# Fitting a minibinder to the C2 domain of UNC-10

A phenylalanine juts from a strand of the C2 domain of UNC-10, the Rab-3-interacting molecule of *Caenorhabditis elegans*. Its ring lies against a loop of the 67-residue minibinder that serves as our starting design.

Target sequence: VLGEIQIALMAGRSGIDVEIIKAKNLVVKPGVKVCPAPYVKVYLMEGKQCIAKAKTNAATKTTSPLFQQHLIFNDSPKKKTLQVTVLGDYGRMERKVFMGISQIRLEDLELGSQPLIGWY

Starting binder: GNKFVFFGMMTFKEARKKAKEILKKRKKEGKFTKVDKEIEKALEKGSDEDWDIEMFIYMLLQEAARQ

Here is the predicted structure of the unmutated complex.
């Protein structure tokens, strides 16, 4: 297991709250001198369709970034999946690197007002 | 949940190359499924949607890790 990301999930009448809390043990390739600034893109998927998307601000350049950012989707969690992608930013927009990806099937979870916190 | 998390550093180009290598191996080993064929077609078309390609790569890497 390479890296992990901690996420808190809540759902209610106003939609889905995805809090990207932090990541740890992100991997930088051998020979790379500078750790990119990580950020997280979340796609709200229904089947093969992307319903909505959101992203965090870039964190400091570290392999254990702290985000503590809420991404809000005005949608029901029924039949939905979150695709969570961690990317790295070197300060030039034309070059991004893929650092990791996770998929969370919201329909398999019982979401409410109390946060469901997990590592993915 | 039953989530596999792949956190490695690679460019989008490297990830596409890896996915193609996995598909080629599965074809050679006689494990090439209908889903694999759809993924192969998507990779060849060069999807305009980042999330589409990211999802395909994720699915292939997850399946490969289960071997």
């Amino acid at each position: 297991v390479l890296g992990e990301i901690q996420i808190a999930l809540m759902a209610g009448r106003s939609g889905i709250d995805v809090e990207i809390i932090k990541a740890k043990n992100l991997v930088v390739k051998p020979g790379v001198k500078v750790c990119p600034a990580p950020y997280v893109k979340v796609y709200l998927m229904e089947g093969k369709q992307c319903i909505a998307k959101a992203k965090t601000n870039a964190a400091t350049k570290t392999t254990s970034p702290l985000f503590q950012q809420h991404l809000i989707f005005n949608d029901s969690p029924k039949k939905k999946t979150l695709q969570v992608t961690v990317l790295g930013d070197y300060g030039r927009m034309e070059r991004k690197v893929f650092m990791g990806i996770s998929q969370i099937r919201l329909e398999d979870l019982e979401l409410g007002s109390q946060p469901l916190i997990g590592w993915y | 949940g039953n989530k596999f998390v792949f956190f490695g550093m690679m460019t989008f180009k490297e990830a596409r190359k890896k996915a193609k290598e996995i598909l080629k191996k599965r074809k050679k080993e006689g494990k090439f499924t209908k889903v694999d064929k759809e993924i192969e077609k998507a990779l060849e078309k060069g999807s305009d949607e980042d999330w589409d390609i990211e999802m395909f790569i994720y699915m292939l890497l997850q399946e490969a890790a289960r071997q």

That phenylalanine, target Phe98, meets binder Met10, while the binder's third helix rests on target Met45, Ile101 and Gln103. Every structure and outcome here is a computed prediction, not a laboratory measurement. Each variant is made from the best design so far and compared with it, and its mutations are carried forward only if it ranks better.

## The central loop and third helix

The first variant changes binder Met10 to Phe and Met55 to Ala. Met10 packs against target Phe98 and hydrogen-bonds to its backbone, while Met55, in the third helix, touches target Met45. The ranking hardly moves. The variant cannot be placed reliably on the target, so its contacts offer no explanation.

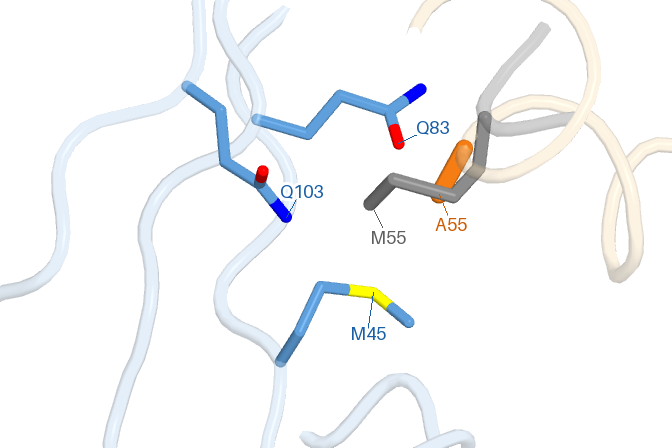
Met55 to Ala, overlaid on the earlier pose, with the old side chain in gray, the new one in orange and target Met45, Gln83 and Gln103 in blue. Here and below, any dashes link polar atoms that lie close in one sampled model; only those that persist from model to model count as bonds in the text.

Binder Met10 to Arg is next paired with Thr11 to Ile, at a loop position that grazes target Val97. This variant ranks worse. Again the pose is uncertain; a charge may be unwelcome beside target Phe98, but either mutation could be responsible.

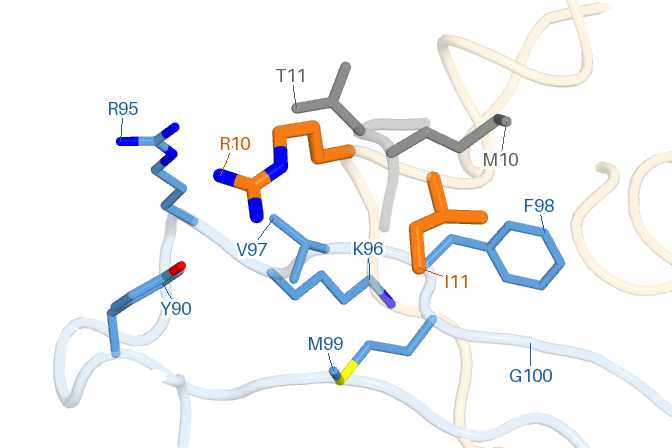
Met10 to Arg and Thr11 to Ile, overlaid on the earlier pose near target Val97 and Phe98.

In the binder's third helix, Glu54 to Leu replaces a residue that brushes target Tyr43, and Tyr58 to Phe alters a ring lying on target Ile101 and Gln103. Predicted binding is about the same. Leu54 reaches target Phe98 while Phe58 keeps only Ile101, so gains and losses may cancel.

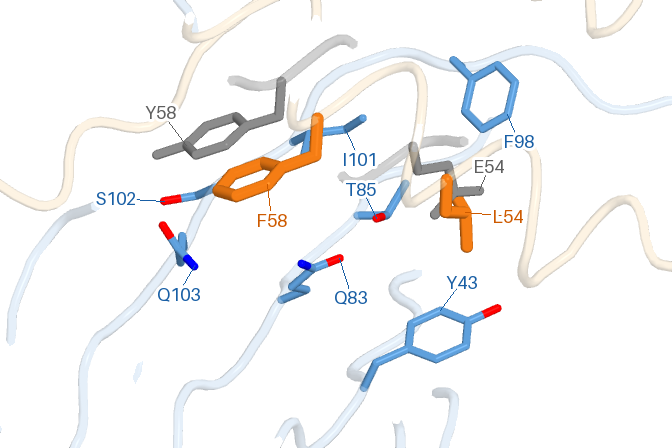
Tyr58 to Phe and Glu54 to Leu beside target Tyr43, Phe98 and Ile101.

## The amino-terminal segment and its neighbours

Binder Lys3 to Tyr changes a loop residue at the fringe of target Ser102 and Tyr120. The variant ranks level with the start. Tyr3 hydrogen-bonds to target Ser102 and Gln103, but through its backbone, which needs no aromatic ring.

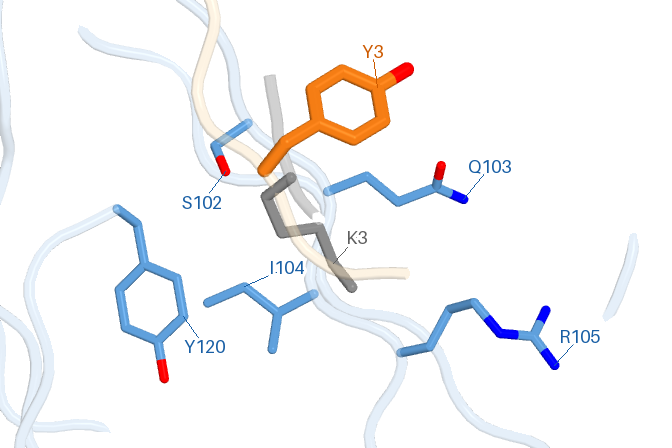
Lys3 to Tyr beside target Ser102, Gln103 and Tyr120.

Binder Phe4 to Arg comes together with Tyr58 to Asn. Phe4 only skims target Ile101, whereas Tyr58 rests on Ile101 and Gln103. The result is a better predicted binder, and both mutations are kept. Arg4 forms a salt bridge with target Glu4, lies against Tyr120 and hydrogen-bonds to that residue's backbone. Asn58 fits against target Gln83 and Ile101 and hydrogen-bonds to Thr85. The charge pair and the smaller helix residue are both plausible contributors.

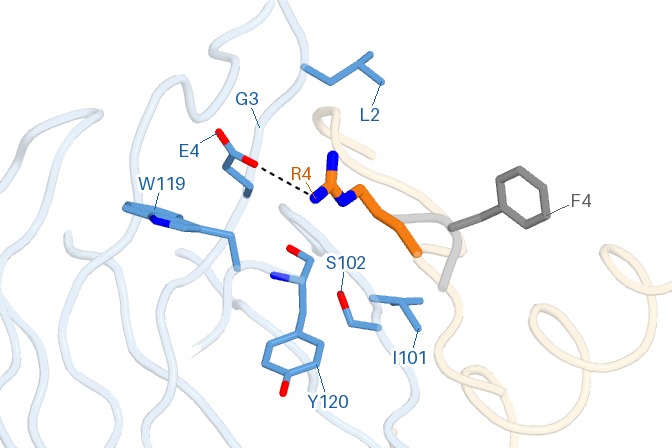
Phe4 to Arg beside target Glu4, Ile101 and Tyr120.

The next variant combines binder Gly1 to Arg, Lys3 to Asn and Glu49 to Tyr, all in loops. Gly1 grazes target Gln103, Arg105 and Asp108, Lys3 now pairs backbones with Gln103, and Glu49 sits near the like charge of target Glu94. No clear change in rank follows. Tyr49 meets target Glu94 and Lys96, and Asn3 reaches Tyr120, but Arg1 finds no lasting partner. Contacts lost at binder Asn2 and Arg4 may offset any relief from repulsion.

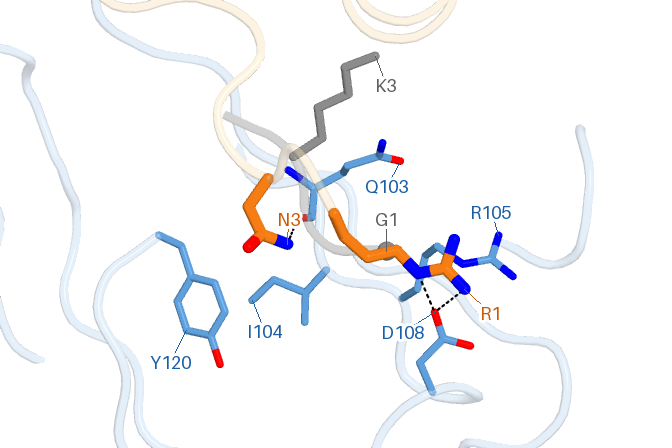
Lys3 to Asn and Gly1 to Arg near target Gln103, Arg105, Asp108 and Tyr120.

Binder Asn2 to Glu is tested with Val5 to Leu. Asn2 touches target Ile104 and Tyr120 and bonds to the Arg105 backbone; Val5, in the binder's strand, pairs with and packs against target Ile101. The two designs rank alike. Leu5 does the same job as valine, while Glu2 makes only glancing contact, which suggests that position 2 contributes little.

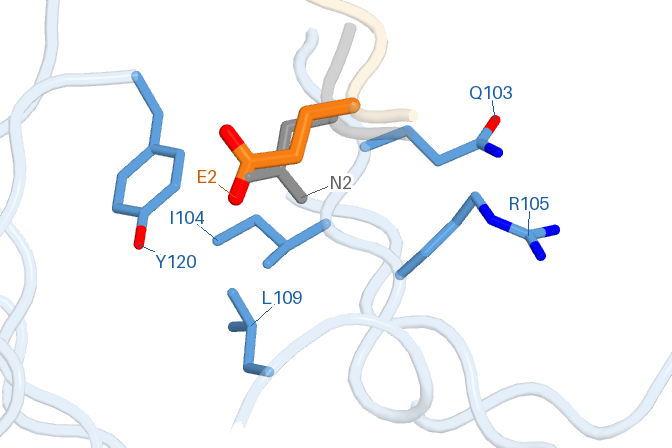
Asn2 to Glu near target Ile104, Arg105 and Tyr120.

Binder Lys3 to Gln and Gln62 to Tyr both concern target Gln103, which pairs with the Lys3 backbone and touches Gln62 of the third helix. This variant ranks better and becomes the best design so far. Gln3 keeps the pairing and adds a backbone hydrogen bond to target Ser102, Tyr62 covers Ser102 and Gln103, and binder Asn58 gains a hydrogen bond to Gln103. Fuller coverage of this target strand may explain the gain, though neither mutation is isolated.

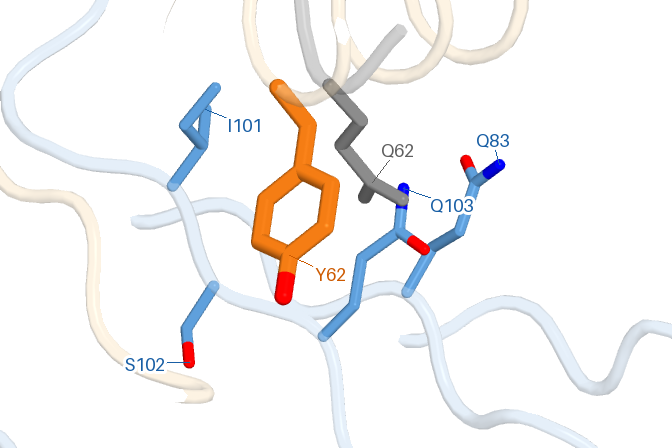
Gln62 to Tyr beside target Ser102 and Gln103.

## Strand and helix against the target's sheet

Binder Phe7 to Ile alters a strand residue lying on target Phe98 and Ile101, and Met55 to Leu alters a helix residue now touching target Tyr43, Met45 and Cys50. Together they give a poorer predicted binder. Ile7 loses Ile101 and Leu55 loses Cys50, so the shorter, branched side chains may lack the necessary reach.

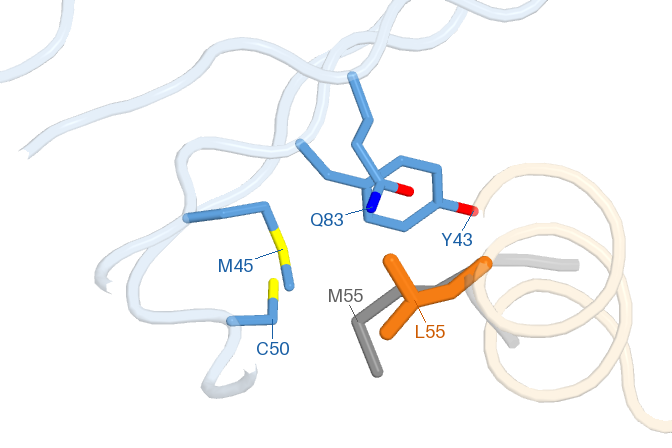
Met55 to Leu beside target Tyr43, Met45 and Cys50.

Binder Phe6 to Ser is combined with Tyr62 to Gln. Phe6 nestles among target Gly3, Glu4, Ile5, Leu26, Val86 and Gly100, while Tyr62 covers Ser102 and Gln103. The variant ranks worse. Ser6 touches target Leu2 and bonds to the Gly3 backbone, and Gln62 meets target Ile101 and the Ser102 backbone. These contacts probably cannot replace a well-enclosed ring, although the reversal at position 62 may also matter.

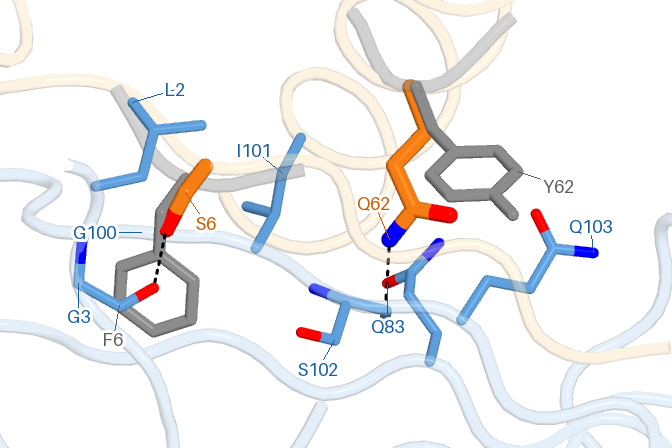
Phe6 to Ser and Tyr62 to Gln near target Leu2, Gly3, Ser102 and Gln103.

Tryptophan then enters at both ends of the binder's strand, through Arg4 to Trp and Gly8 to Trp. Arg4 engages target Glu4 and Tyr120, whereas Gly8 only brushes Val27 and Phe98. Predicted binding is poorer. Trp4 and Trp8 make backbone hydrogen bonds to target Ser102 and Met99 respectively, but the salt bridge to Glu4 is gone, which is a likely cost.

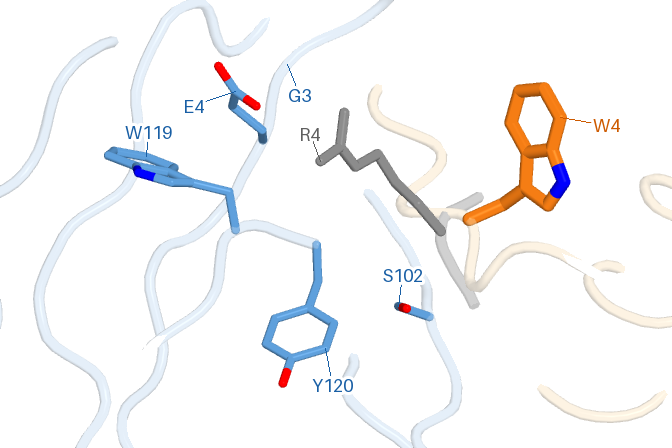
Arg4 to Trp beside target Glu4, Ser102 and Tyr120.

Binder Trp51 to Val accompanies another test of Met55 to Leu. From its loop, Trp51 spreads over target Lys41, Tyr43 and Lys53 through Lys55, next to the patch that Met55 touches. This pair ranks worse. Leu55 retains target Tyr43, Met45 and Cys50 this time, but Val51 has no stable contact, pointing tentatively to the loss of the broad indole ring.

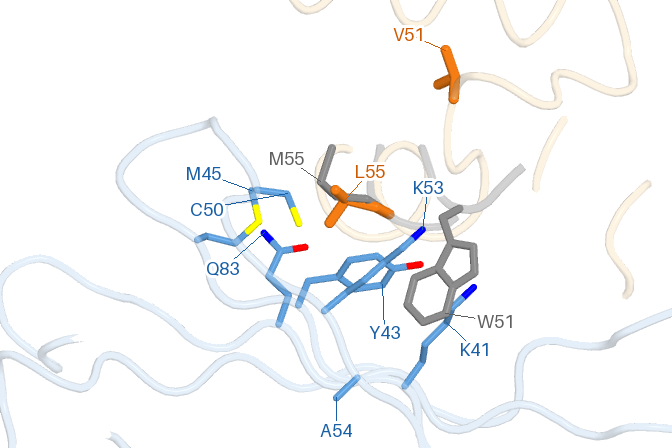
Met55 to Leu and Trp51 to Val near target Lys41, Tyr43, Met45 and Cys50.

Binder Gly8 to Met, on its own, adds a side chain where the loop skirts target Val27 and Phe98. The rank is essentially unchanged. Met8 merely grazes Phe98, apparently finding no pocket to fill.

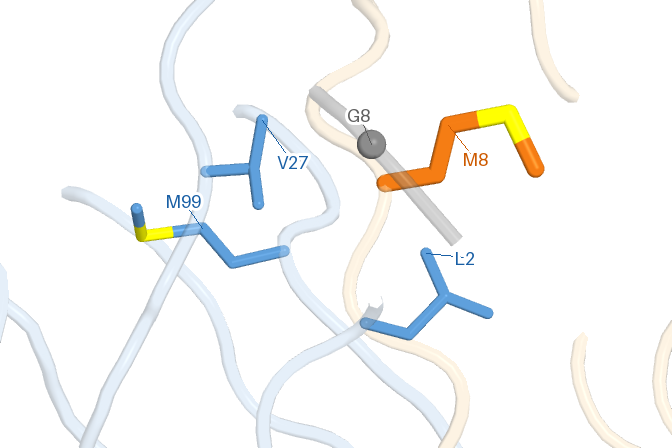
Gly8 to Met near target Leu2, Val27 and Met99.

Binder Arg4 to Lys and Glu54 to Asn both alter charge pairs. Arg4 pairs with target Glu4, while Glu54 now pairs with target Lys41, bonds to Tyr43 and touches Thr85 and Phe98. The variant is a comparable predicted binder. Lys4 preserves the salt bridge and the packing against target Tyr120, and Asn54 hydrogen-bonds to Lys41. Either positive residue seems serviceable at position 4, and the charge at 54 appears dispensable.

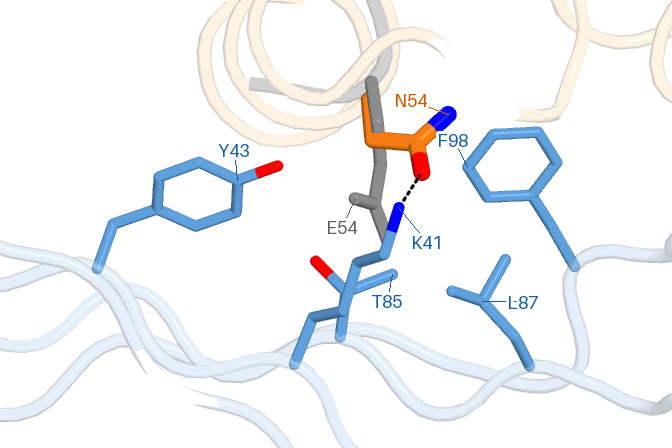
Glu54 to Asn beside target Lys41, Tyr43, Thr85 and Phe98.

## Around target Ile101 and Gln103

Binder Gln3 to Tyr changes a residue whose backbone bonds to target Ser102 and Gln103. This single mutation ranks better and is carried forward. Tyr3 keeps the Gln103 pairing and packs against target Tyr120, a contact absent when tyrosine was tried in the starting design. Binder Arg4 may now help position the ring. Asn3 also reached Tyr120 without a net gain, so the benefit probably depends on both the side chain and its surroundings.

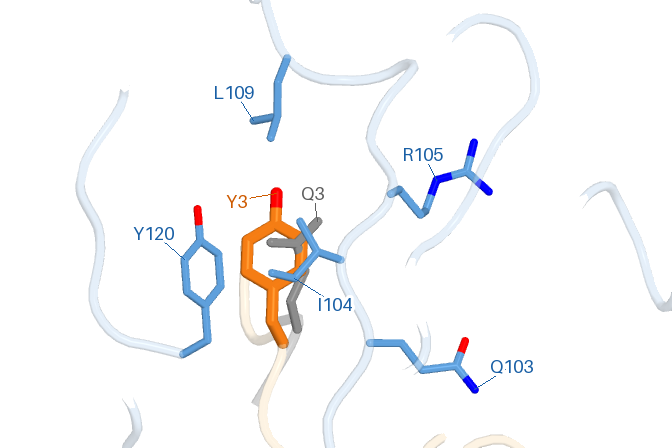
Gln3 to Tyr beside target Gln103 and Tyr120.

Binder Val5 to Ile, Asn58 to Ala and Tyr62 to Ile arrive together. Val5 lies on target Ile101 and Tyr62 on Gln103; Asn58 touches target Gln83 and Ile101 and hydrogen-bonds to Val84, Thr85 and Gln103. A better predicted binder emerges, and all three mutations stay. Each new side chain packs against target Ile101, with Ala58 and Ile62 also meeting Gln83. A compact nonpolar cluster may outweigh the lost hydrogen bonds, since polar groups must shed water to form them.

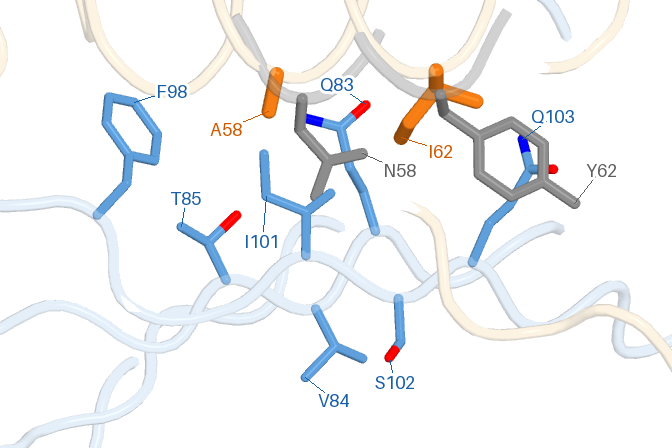
Asn58 to Ala and Tyr62 to Ile beside target Gln83, Thr85, Ile101 and Gln103.

Another variant makes binder Phe7 to Ser, Ala58 to Thr and Arg66 to Val. In the current model, Phe7 occupies the patch of target Gly3, Glu4, Leu26 and Gly100 earlier held by binder Phe6. Ala58 touches target Gln83 and Ile101, and Arg66, late in the third helix, bonds to Gln103. The combination ranks worse. Thr58 adds a hydrogen bond to target Thr85, but Ser7 only bonds to the Gly3 backbone and Val66 scarcely reaches Gln103. Lost aromatic packing is one likely cause.

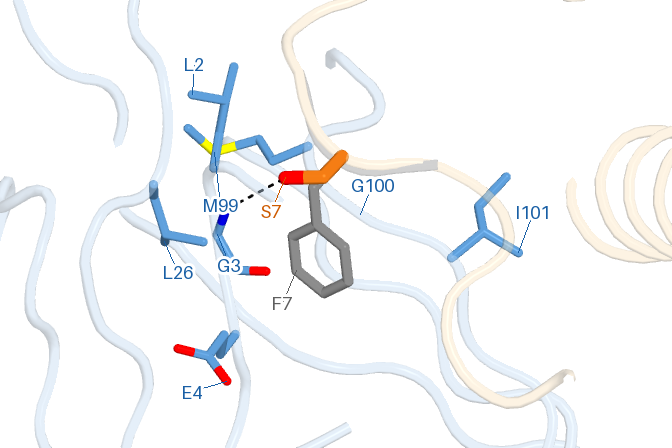
Phe7 to Ser near target Gly3, Glu4, Leu26 and Gly100.

Binder Arg4 to Lys returns alongside Ile5 to Glu and Ile57 to Met. Arg4 engages target Glu4 and Tyr120, Ile5 lies on Ile101, and Ile57 reaches Phe98 from the third helix. This is a poorer predicted binder. Lys4 keeps the salt bridge and Met57 keeps Phe98, but Glu5 retains only its backbone pairing, and neighbouring binder Phe6 loses packing. Because Lys4 was tolerated before, suspicion falls mainly on placing a charge against target Ile101.

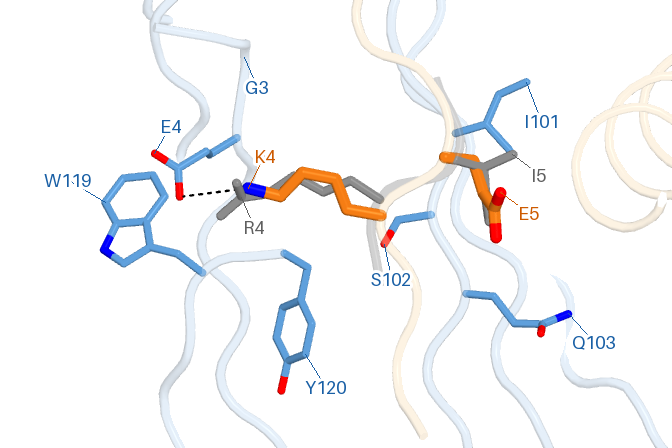
Arg4 to Lys and Ile5 to Glu beside target Glu4, Ile101 and Tyr120.

Binder Phe12 to Trp and Ala58 to Tyr both add bulk. Phe12, in the first helix, sits among target Leu87, Lys96, Val97 and Phe98, while Ala58 faces Gln83 and Ile101. The variant ranks far worse. Trp12 keeps only Phe98, Tyr58 lies instead on target Tyr43, Thr85 and Phe98, and binder Phe6 loses its backbone pairing with Ile101. The larger rings may push the binder's strand out of place, though their separate effects are unknown.

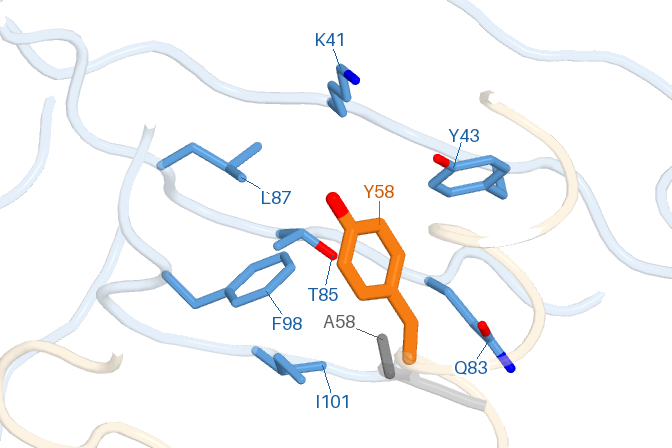
Ala58 to Tyr near target Tyr43, Thr85, Phe98 and Ile101.

## The whole interface

The best design overall carries Lys3 to Tyr, Phe4 to Arg, Val5 to Ile, Tyr58 to Ala and Gln62 to Ile. It ranks far better than the start, and its interface is predicted with confidence.

Final binder: GNYRIFFGMMTFKEARKKAKEILKKRKKEGKFTKVDKEIEKALEKGSDEDWDIEMFIAMLLIEAARQ

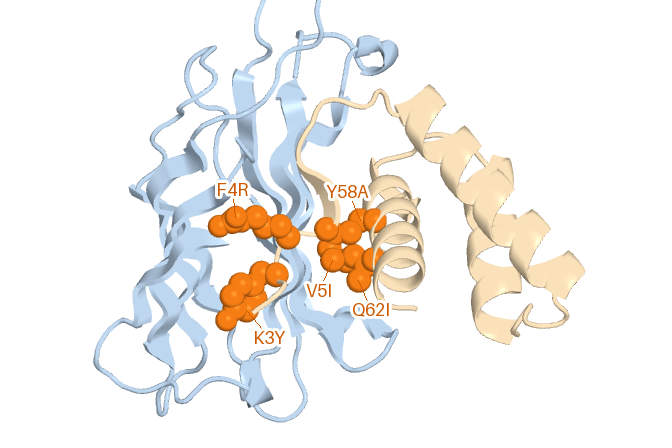
The final complex, with the target in pale blue, the binder in pale orange and the side chains that differ from the start as orange spheres.

The predictions favor a binder whose residues 3 to 10 make backbone hydrogen bonds along the target strand from Phe98 to Gln103. On that segment they favor tyrosine at position 3 against target Tyr120, a positive residue at 4 for target Glu4, a nonpolar residue at 5 for target Ile101, and phenylalanines at 6 and 7.

From the helices, the favored arrangement places binder Phe12 and Ile57 against target Phe98, and Met55 against target Tyr43 and Cys50. A small residue at binder position 58 and isoleucine at 62 complete the cluster around target Ile101. Binder positions 1, 2, 49 and 54 appear more forgiving.

The poorer predictions argue against serine in place of the strand's rings, loss of the positive charge at binder position 4, a charge at 5 or 10, and added bulk at 12 and 58. Leucine at 55 and valine at 51 are also suspect, although Trp51 is not among the final model's contacts. Each of these cautions comes from a variant with several mutations, so it is firmer for the combination than for any single position.